# Tuning a nanobody against a Geomicrobium acetyltransferase

The target is a GNAT family acetyltransferase from an unclassified Geomicrobium.

Target sequence: MVLLSLADPDQGKIQTYGASGYVYVLERGGAIVGVYVLMAQADNQVEVMNVAVDERFQGQGLGTQLVKHAIAEARRMKFAQIMIKTGSTGVAQLYVYQKCGFRMAHIVHDHFINEYEQPIFENGIQLRDQVVLVQSL

Starting nanobody, numbered sequentially along the chain: QVQLVESGGGLVQAGGSLRLSCTASGRTGGINAMAWFRQAPGKEREFLATVELINDKTYYMDSVKGRFTISRDKGKNTVYLQMDSLKPEDTAVYYCTAFDSILYGRMYWGQGTQVTVSS

In silico complex, binder last:
């Protein structure tokens, strides 16, 4: 497995994940505290997937750092467009992605109703729709 | 809060098999993927395999593809790692992780289970 440190601009190792995926990890003190995946798509597009920060390291801007790193990596790899998807009730995610230069492109209505076995609630609101955001590179 | 509990580790001879399991509990409704990592003594923690919970798609590191199989029970929050043709270099602590990238952008770790493969 290839690990990349997000605090170090040396991006010497890339891990292929399935046919067209790249796994990136953020390490601190020998522990993995954050992750994202780049998944190549058709038409020279790449999707950022599974952006996640260890629950114990919340509130430190690491999510924003991961998204910015993913954009830079997609650009370095010569993709034409980067995409990210999130739930419509994900206010913090929508804020971070737009702050990082993503723009809302379209909505997949009832994505979480149709694709998930159990209803999902966030702050008393049932999550139904998925927002697709894009950025030209 | 999501808690992950691994089980199934142990001592096994080279060429043998083990099946690890990991059960997630707590607020699990936003989990979209579960994965296995391992860490051998003196080595970096490495990704092994993942399963996407919506579509059951699986992805493997080349080093374990064909020997390890990740699977899950549909309708349960349990993921498995079937490890066949084990080698001494597979000796490590094996960690389960879960990703809630839909709502919170969070990842969770289990405590780890030791796998030791003897010659």
């Amino acid at each position: 497995m290839v690990l990349l440190s997000l605090a170090d601009p040396d991006q010497g190792k890339i891990q292929t994940y399935g046919a067209s995926g790249y796994v990136y990890v953020l390490e601190r003190g020998g522990a993995i505290v954050g992750v994202y995946v780049l998944m190549a798509q058709a038409d020279n597009q790449v999707e950022v997937m599974n952006v996640a920060v260890d629950e114990r390291f919340q509130g430190q801007g690491l999510g924003t750092q991961l998204v910015k790193h993913a954009i830079a990596e997609a650009r370095r790899m010569k993709f034409a467009q980067i995409m990210i998807k999130t739930g419509s009730t994900g206010v913090a995610q929508l804020y971070v992605y737009q702050k990082c230069g993503f723009r809302m492109a379209h909505i997949v209505h009832d994505h979480f109703i149709n694709e998930y076995e159990q209803p999902i609630f966030e702050n008393g609101i049932q999550l139904r729709d998925q927002v697709v955001l894009v950025q030209s590179l | 809060q999501v808690q992950l509990v691994e089980s199934g580790g142990g001592l096994v001879q080279a060429g043998g098999s083990l099946r690890l399991s990991c059960t997630a509990s707590g607020r699990t409704g936003g989990i979209n993927a579960m994965a296995w990592f391992r860490q051998a003594p003196g080595k970096e923690r490495e990704f092994l395999a993942t399963v996407e919970l919506i579509n059951d798609k699986t992805y493997y590191m080349d080093s374990v593809k064909g020997r390890f199989t990740i699977s899950r029970d549909k309708g349960k929050n349990t993921v498995y790692l079937q490890m066949d043709s084990l080698k001494p270099e597979d000796t490590a602590v094996y960690y389960c992780t879960a990703f809630d990238s839909i709502l919170y952008g969070r990842m969770y770790w289990g405590q780890g289970t030791q796998v030791t493969v003897s010659s």

All structures and outcomes here are computed, and none has been tested by experiment.

## Trial 1

Y59->F + Y104->N leaves predicted affinity essentially unchanged from the baseline, the starting nanobody. Without its hydroxyl, the CDR2 ring at 59 shifts from target Y17 and M39 to S20, and binder S101 loses its hydrogen bond to target N50. Position 104 in CDR3 only grazes target Q58 and Q93 with either side chain. Neither mutation is kept.

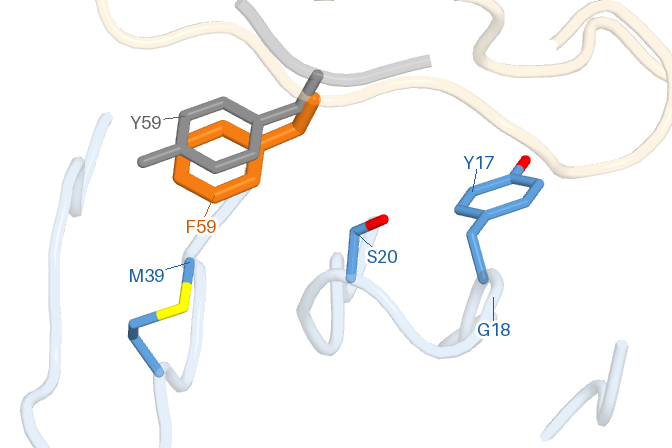
Y59->F beside target Y17, G18, S20 and M39, with the old side chain gray, the new one orange and the target's residues blue. The close-ups each come from a single predicted structure, whose polar contacts are dashed; the description keeps to bonds found in a majority of the models.

## Trial 2

N32->R + F99->Y + Y108->E ranks far worse, and the complex cannot be modelled reliably. In the baseline, N32 in CDR1 hydrogen-bonds to target N50, while F99 and Y108 in CDR3 lie against target V35 and E55. A glutamate facing E55 could be repelled, but no single mutation can be blamed.

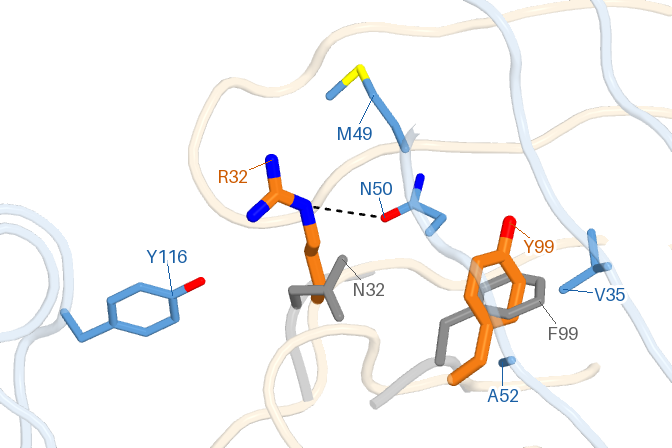
F99->Y and N32->R with target V35, M49, N50, A52 and Y116.

## Trial 3

I31->L + G105->T is computed to be neutral, so the baseline stands. In CDR1, L31 just reaches target Y116, where isoleucine had no stable partner. In CDR3, T105 retains the glycine's main-chain hydrogen bond with target V53 and leans on Q93, suggesting there is room for a side chain.

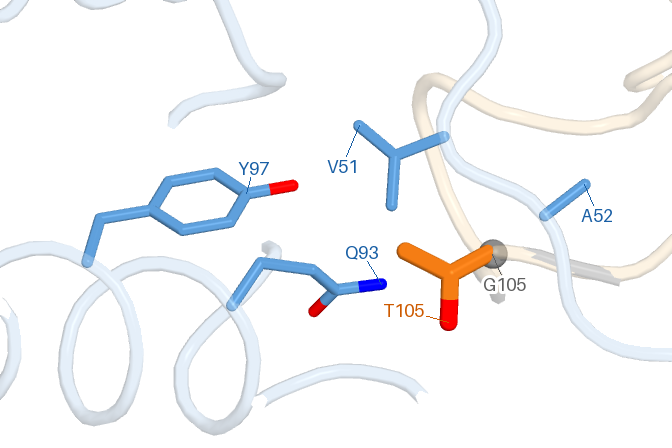
G105->T among target V51, A52, Q93 and Y97.

## Trial 4

With I54->Y + Y59->K + S101->P, the design ranks far lower and has no dependable docking arrangement. The baseline rests I54 of CDR2 on target E115 and Y116, and Y59 on Y17 and M39. Proline cannot reproduce the hydrogen bond from S101 to target N50 and may distort CDR3, though either other mutation could contribute.

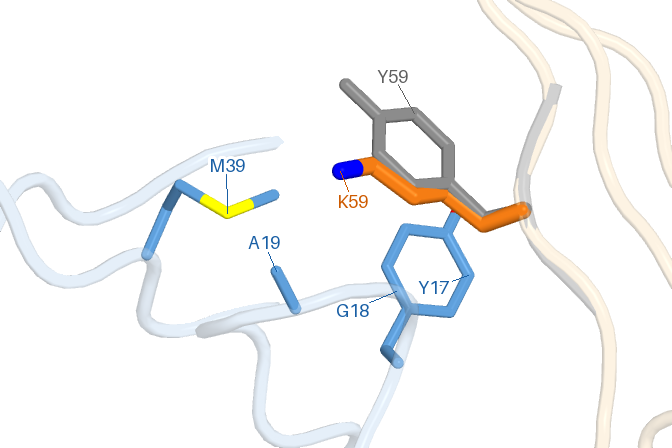
Y59->K, laid onto the baseline's pose, near target Y17, G18, A19 and M39.

## Trial 5

E52->Q + Y59->K + I102->S is predicted to weaken binding. I102 in CDR3 sits against target F112 and Y116, and the small, polar serine abandons both, a plausible cause. K59 keeps target M39 but loses Y17, while Q52 in CDR2 remains marginal. The nanobody also loses the salt bridge from its E44 to target K13 and the bond from its S101 to N50.

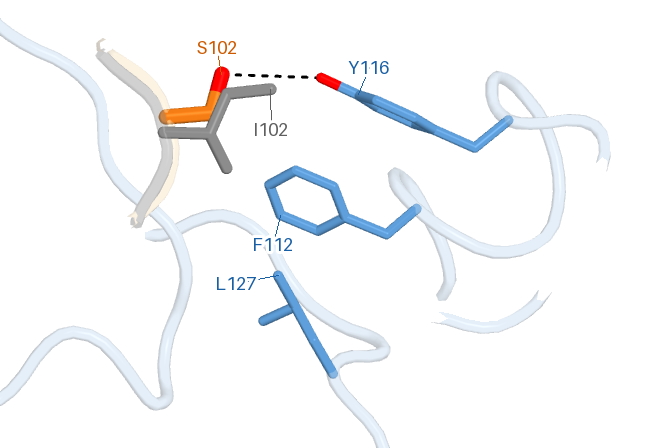
I102->S facing target F112, Y116 and L127.

## Trial 6

Predicted affinity decreases with I102->G + L103->F + M107->L. Glycine again vacates target F112 and Y116. M107 lies along target G34, V35, V53 and D54, whereas the branched leucine touches A52 instead, keeping the main-chain bond with V53 but losing the one with E55. F103 preserves the leucine's contacts with target Q93, I120 and E122 and adds L127, so 102 and 107 look the likelier culprits.

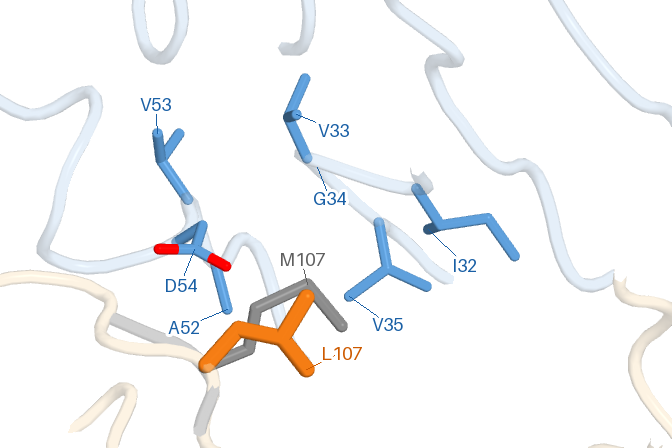
M107->L alongside target I32 to V35 and A52 to D54.

## Trial 7

G29->A + I54->E ranks level with the baseline and is set aside. Position 29 in CDR1 still only brushes target I120. E54 stays against target E115 and Y116 and hydrogen-bonds to H111, but proximity to the negative E115 may offset that gain. The hydrogen bond to target N50 now comes from binder E52 rather than S101.

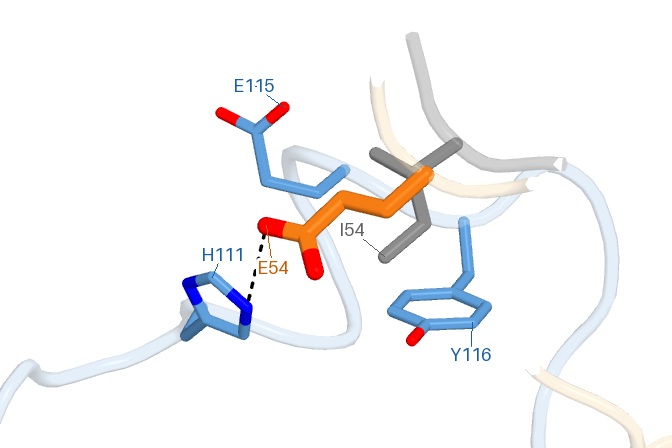
I54->E near target H111, E115 and Y116.

## Trial 8

G105->N is predicted to strengthen binding and becomes the baseline. The main-chain bond with target V53 persists, and the asparagine adds hydrogen bonds to the V51 backbone and to Q93. Threonine filled some of this space without benefit in trial 3, so the gain probably comes from the amide, which can both donate and accept.

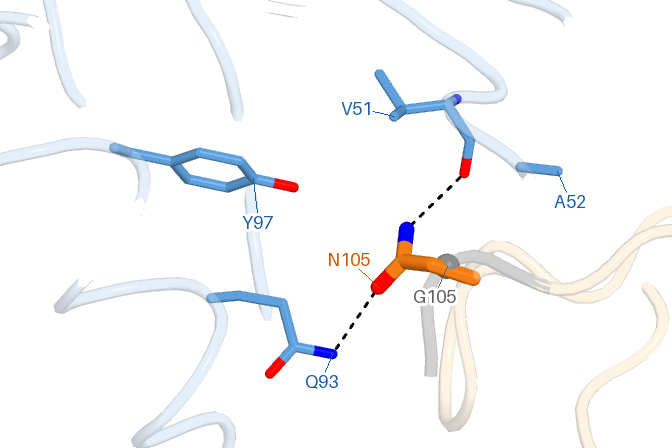
G105->N among target V51, A52, Q93 and Y97.

## Trial 9

E52->Y + S101->T + R106->T ranks higher, and all three are carried forward. Glutamate at 52 hardly reached target M49; tyrosine lies against N50 and hydrogen-bonds to it. T101 still touches N50, although it and binder N32 stop bonding to it. T106 in CDR3 stays on target E55 and hydrogen-bonds to Q58, which arginine merely rested on. Binder I102 also picks up target I120. The credit cannot be divided.

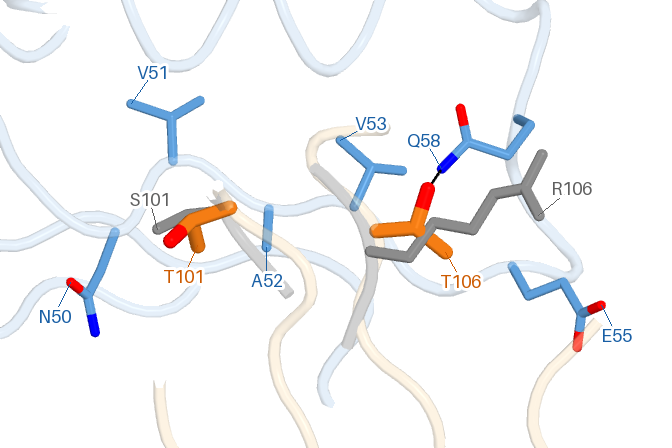
R106->T and S101->T along target N50 to V53, E55 and Q58.

## Trial 10

N32->K + F99->V + Y104->F is computed to be unfavorable. N32, which in this baseline hydrogen-bonds to target Y116, gives way to a lysine that only skims M49 and N50. The smaller V99 leaves target V35 for N50. Position 104 stays peripheral, so the other two mutations more likely explain the decline.

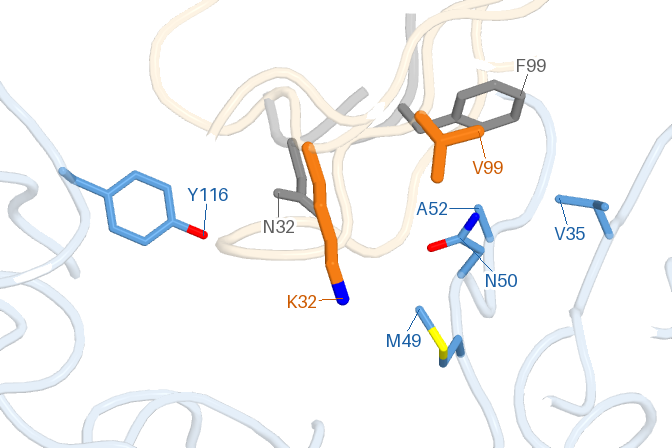
F99->V and N32->K with target V35, M49, N50, A52 and Y116.

## Trial 11

For G29->F + F99->N + I102->L, predicted affinity decreases sharply. N99 gives up the hydrophobic contact with target V35, touching A52 and bonding to N50, while binder Y52 loses its own bond to N50. L102 holds target F112 and Y116 but not I120, and the salt bridge from binder E44 to target K13 disappears. F29, despite its bulk, still scarcely meets I120. Poorer hydrophobic packing may account for part of the drop.

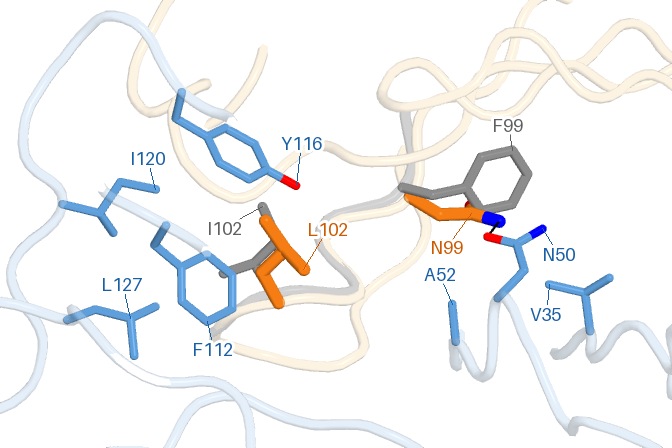
I102->L and F99->N with target V35, N50, A52, F112, Y116 and I120.

## Trial 12

G29->S + I54->A + Y104->T ranks better, giving a new baseline. A54 touches target Y116 as isoleucine did, and positions 29 and 104 remain at the fringe, near target I120 and near Q58 and Q93 respectively. The contacts do not explain the gain.

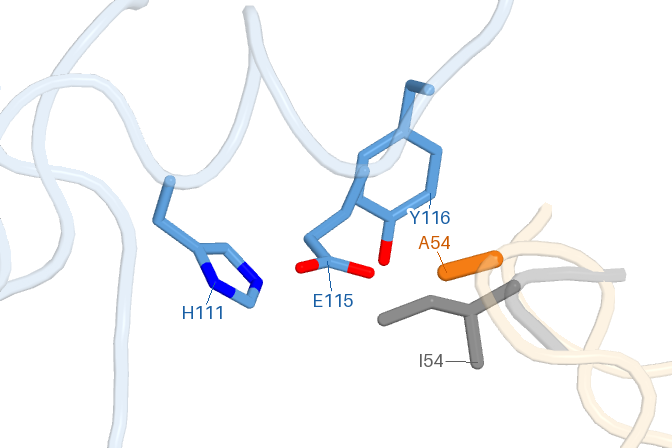
I54->A near target H111, E115 and Y116.

## Trial 13

Predicted affinity increases with Y59->I + I102->V, and both are kept. V102 covers target F112, Y116 and I120 with one carbon fewer, while I59 keeps M39 and releases Y17. Binder N32 now settles against target Y116 and binder F99 against N50, although the salt bridge to target K13 goes. The smaller side chains may let the loops seat more closely.

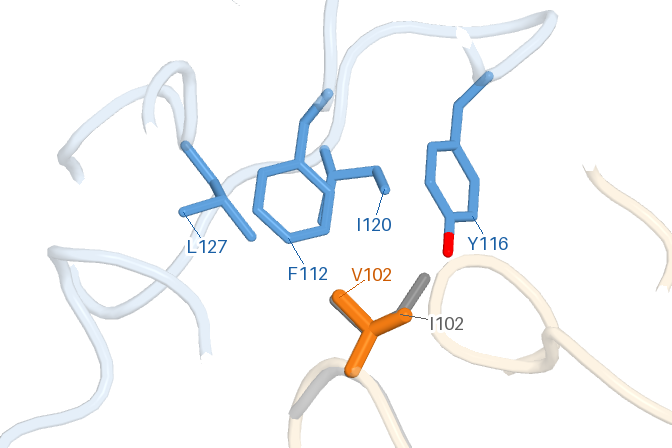
I102->V against target F112, Y116, I120 and L127.

## Trial 14

K57->L makes no appreciable difference to predicted binding and is not retained. This CDR2 leucine lies against target M39, which lysine barely reached, but framework M61 loses target Y17. The two effects may cancel.

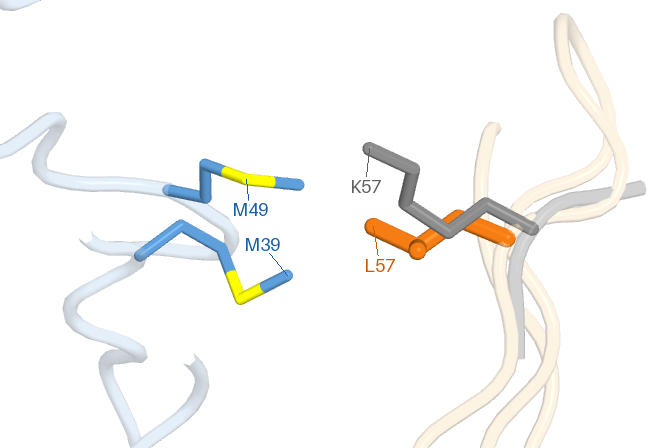
K57->L near target M39 and M49.

## Trial 15

N55->S + F99->L + V102->T ranks lower. Position 55 in CDR2 has no stable target contact either way, and L99 preserves the contacts with target V35 and N50. T102 keeps target F112 but loses Y116 and I120. Since threonine is shaped like valine, its hydroxyl in these hydrophobic surroundings is the leading suspect.

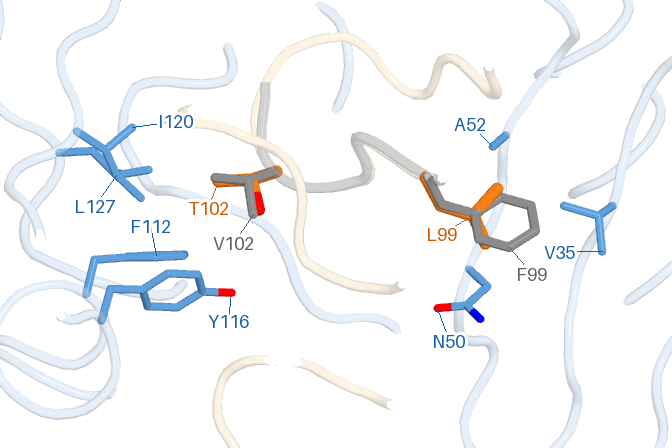
V102->T and F99->L with target V35, N50, A52, F112, Y116 and I120.

## What the target wants

The best design comes from trial 13. It ranks far above the start, with a confidently predicted interface, and carries G29->S + E52->Y + I54->A + Y59->I + S101->T + I102->V + Y104->T + G105->N + R106->T.

Final sequence: QVQLVESGGGLVQAGGSLRLSCTASGRTSGINAMAWFRQAPGKEREFLATVYLANDKTIYMDSVKGRFTISRDKGKNTVYLQMDSLKPEDTAVYYCTAFDTVLTNTMYWGQGTQVTVSS

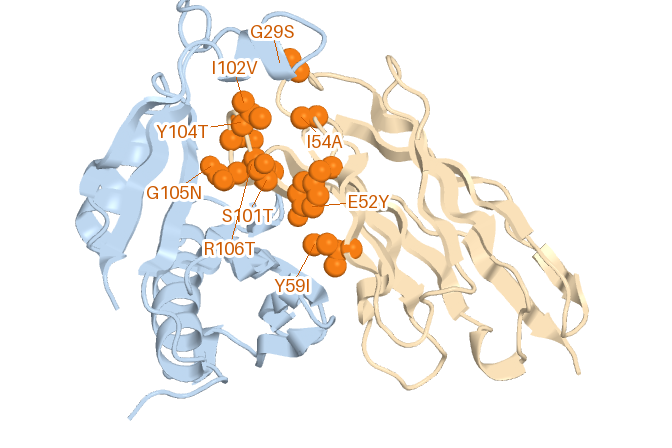
The final complex, target pale blue and nanobody pale orange, with side chains that differ from the start as orange spheres.

The predictions favor a CDR3 whose backbone pairs with target V53 and E55, through binder N105 and M107. Asparagine at 105, bonding to target V51 and Q93, is the only gain traced to a single mutation. Position 102 suits a compact hydrophobe, valine or isoleucine, against target F112, Y116 and I120, with L103 alongside on I120 and E122.

Around these, the favored arrangement puts binder F99 on target V35, Y52 and T101 on N50, T106 at Q58 and I59 on M39. Framework F37, R45 and W109 surround target I32, and F47 and M61 meet Y17, though none was varied. Peripheral positions 29 and 104 accept small polar residues.

The predictions argue against glycine or polar residues at 102, and against replacing N32, F99 or M107. Those mutations appear only in lower-ranking designs, though always accompanied by others.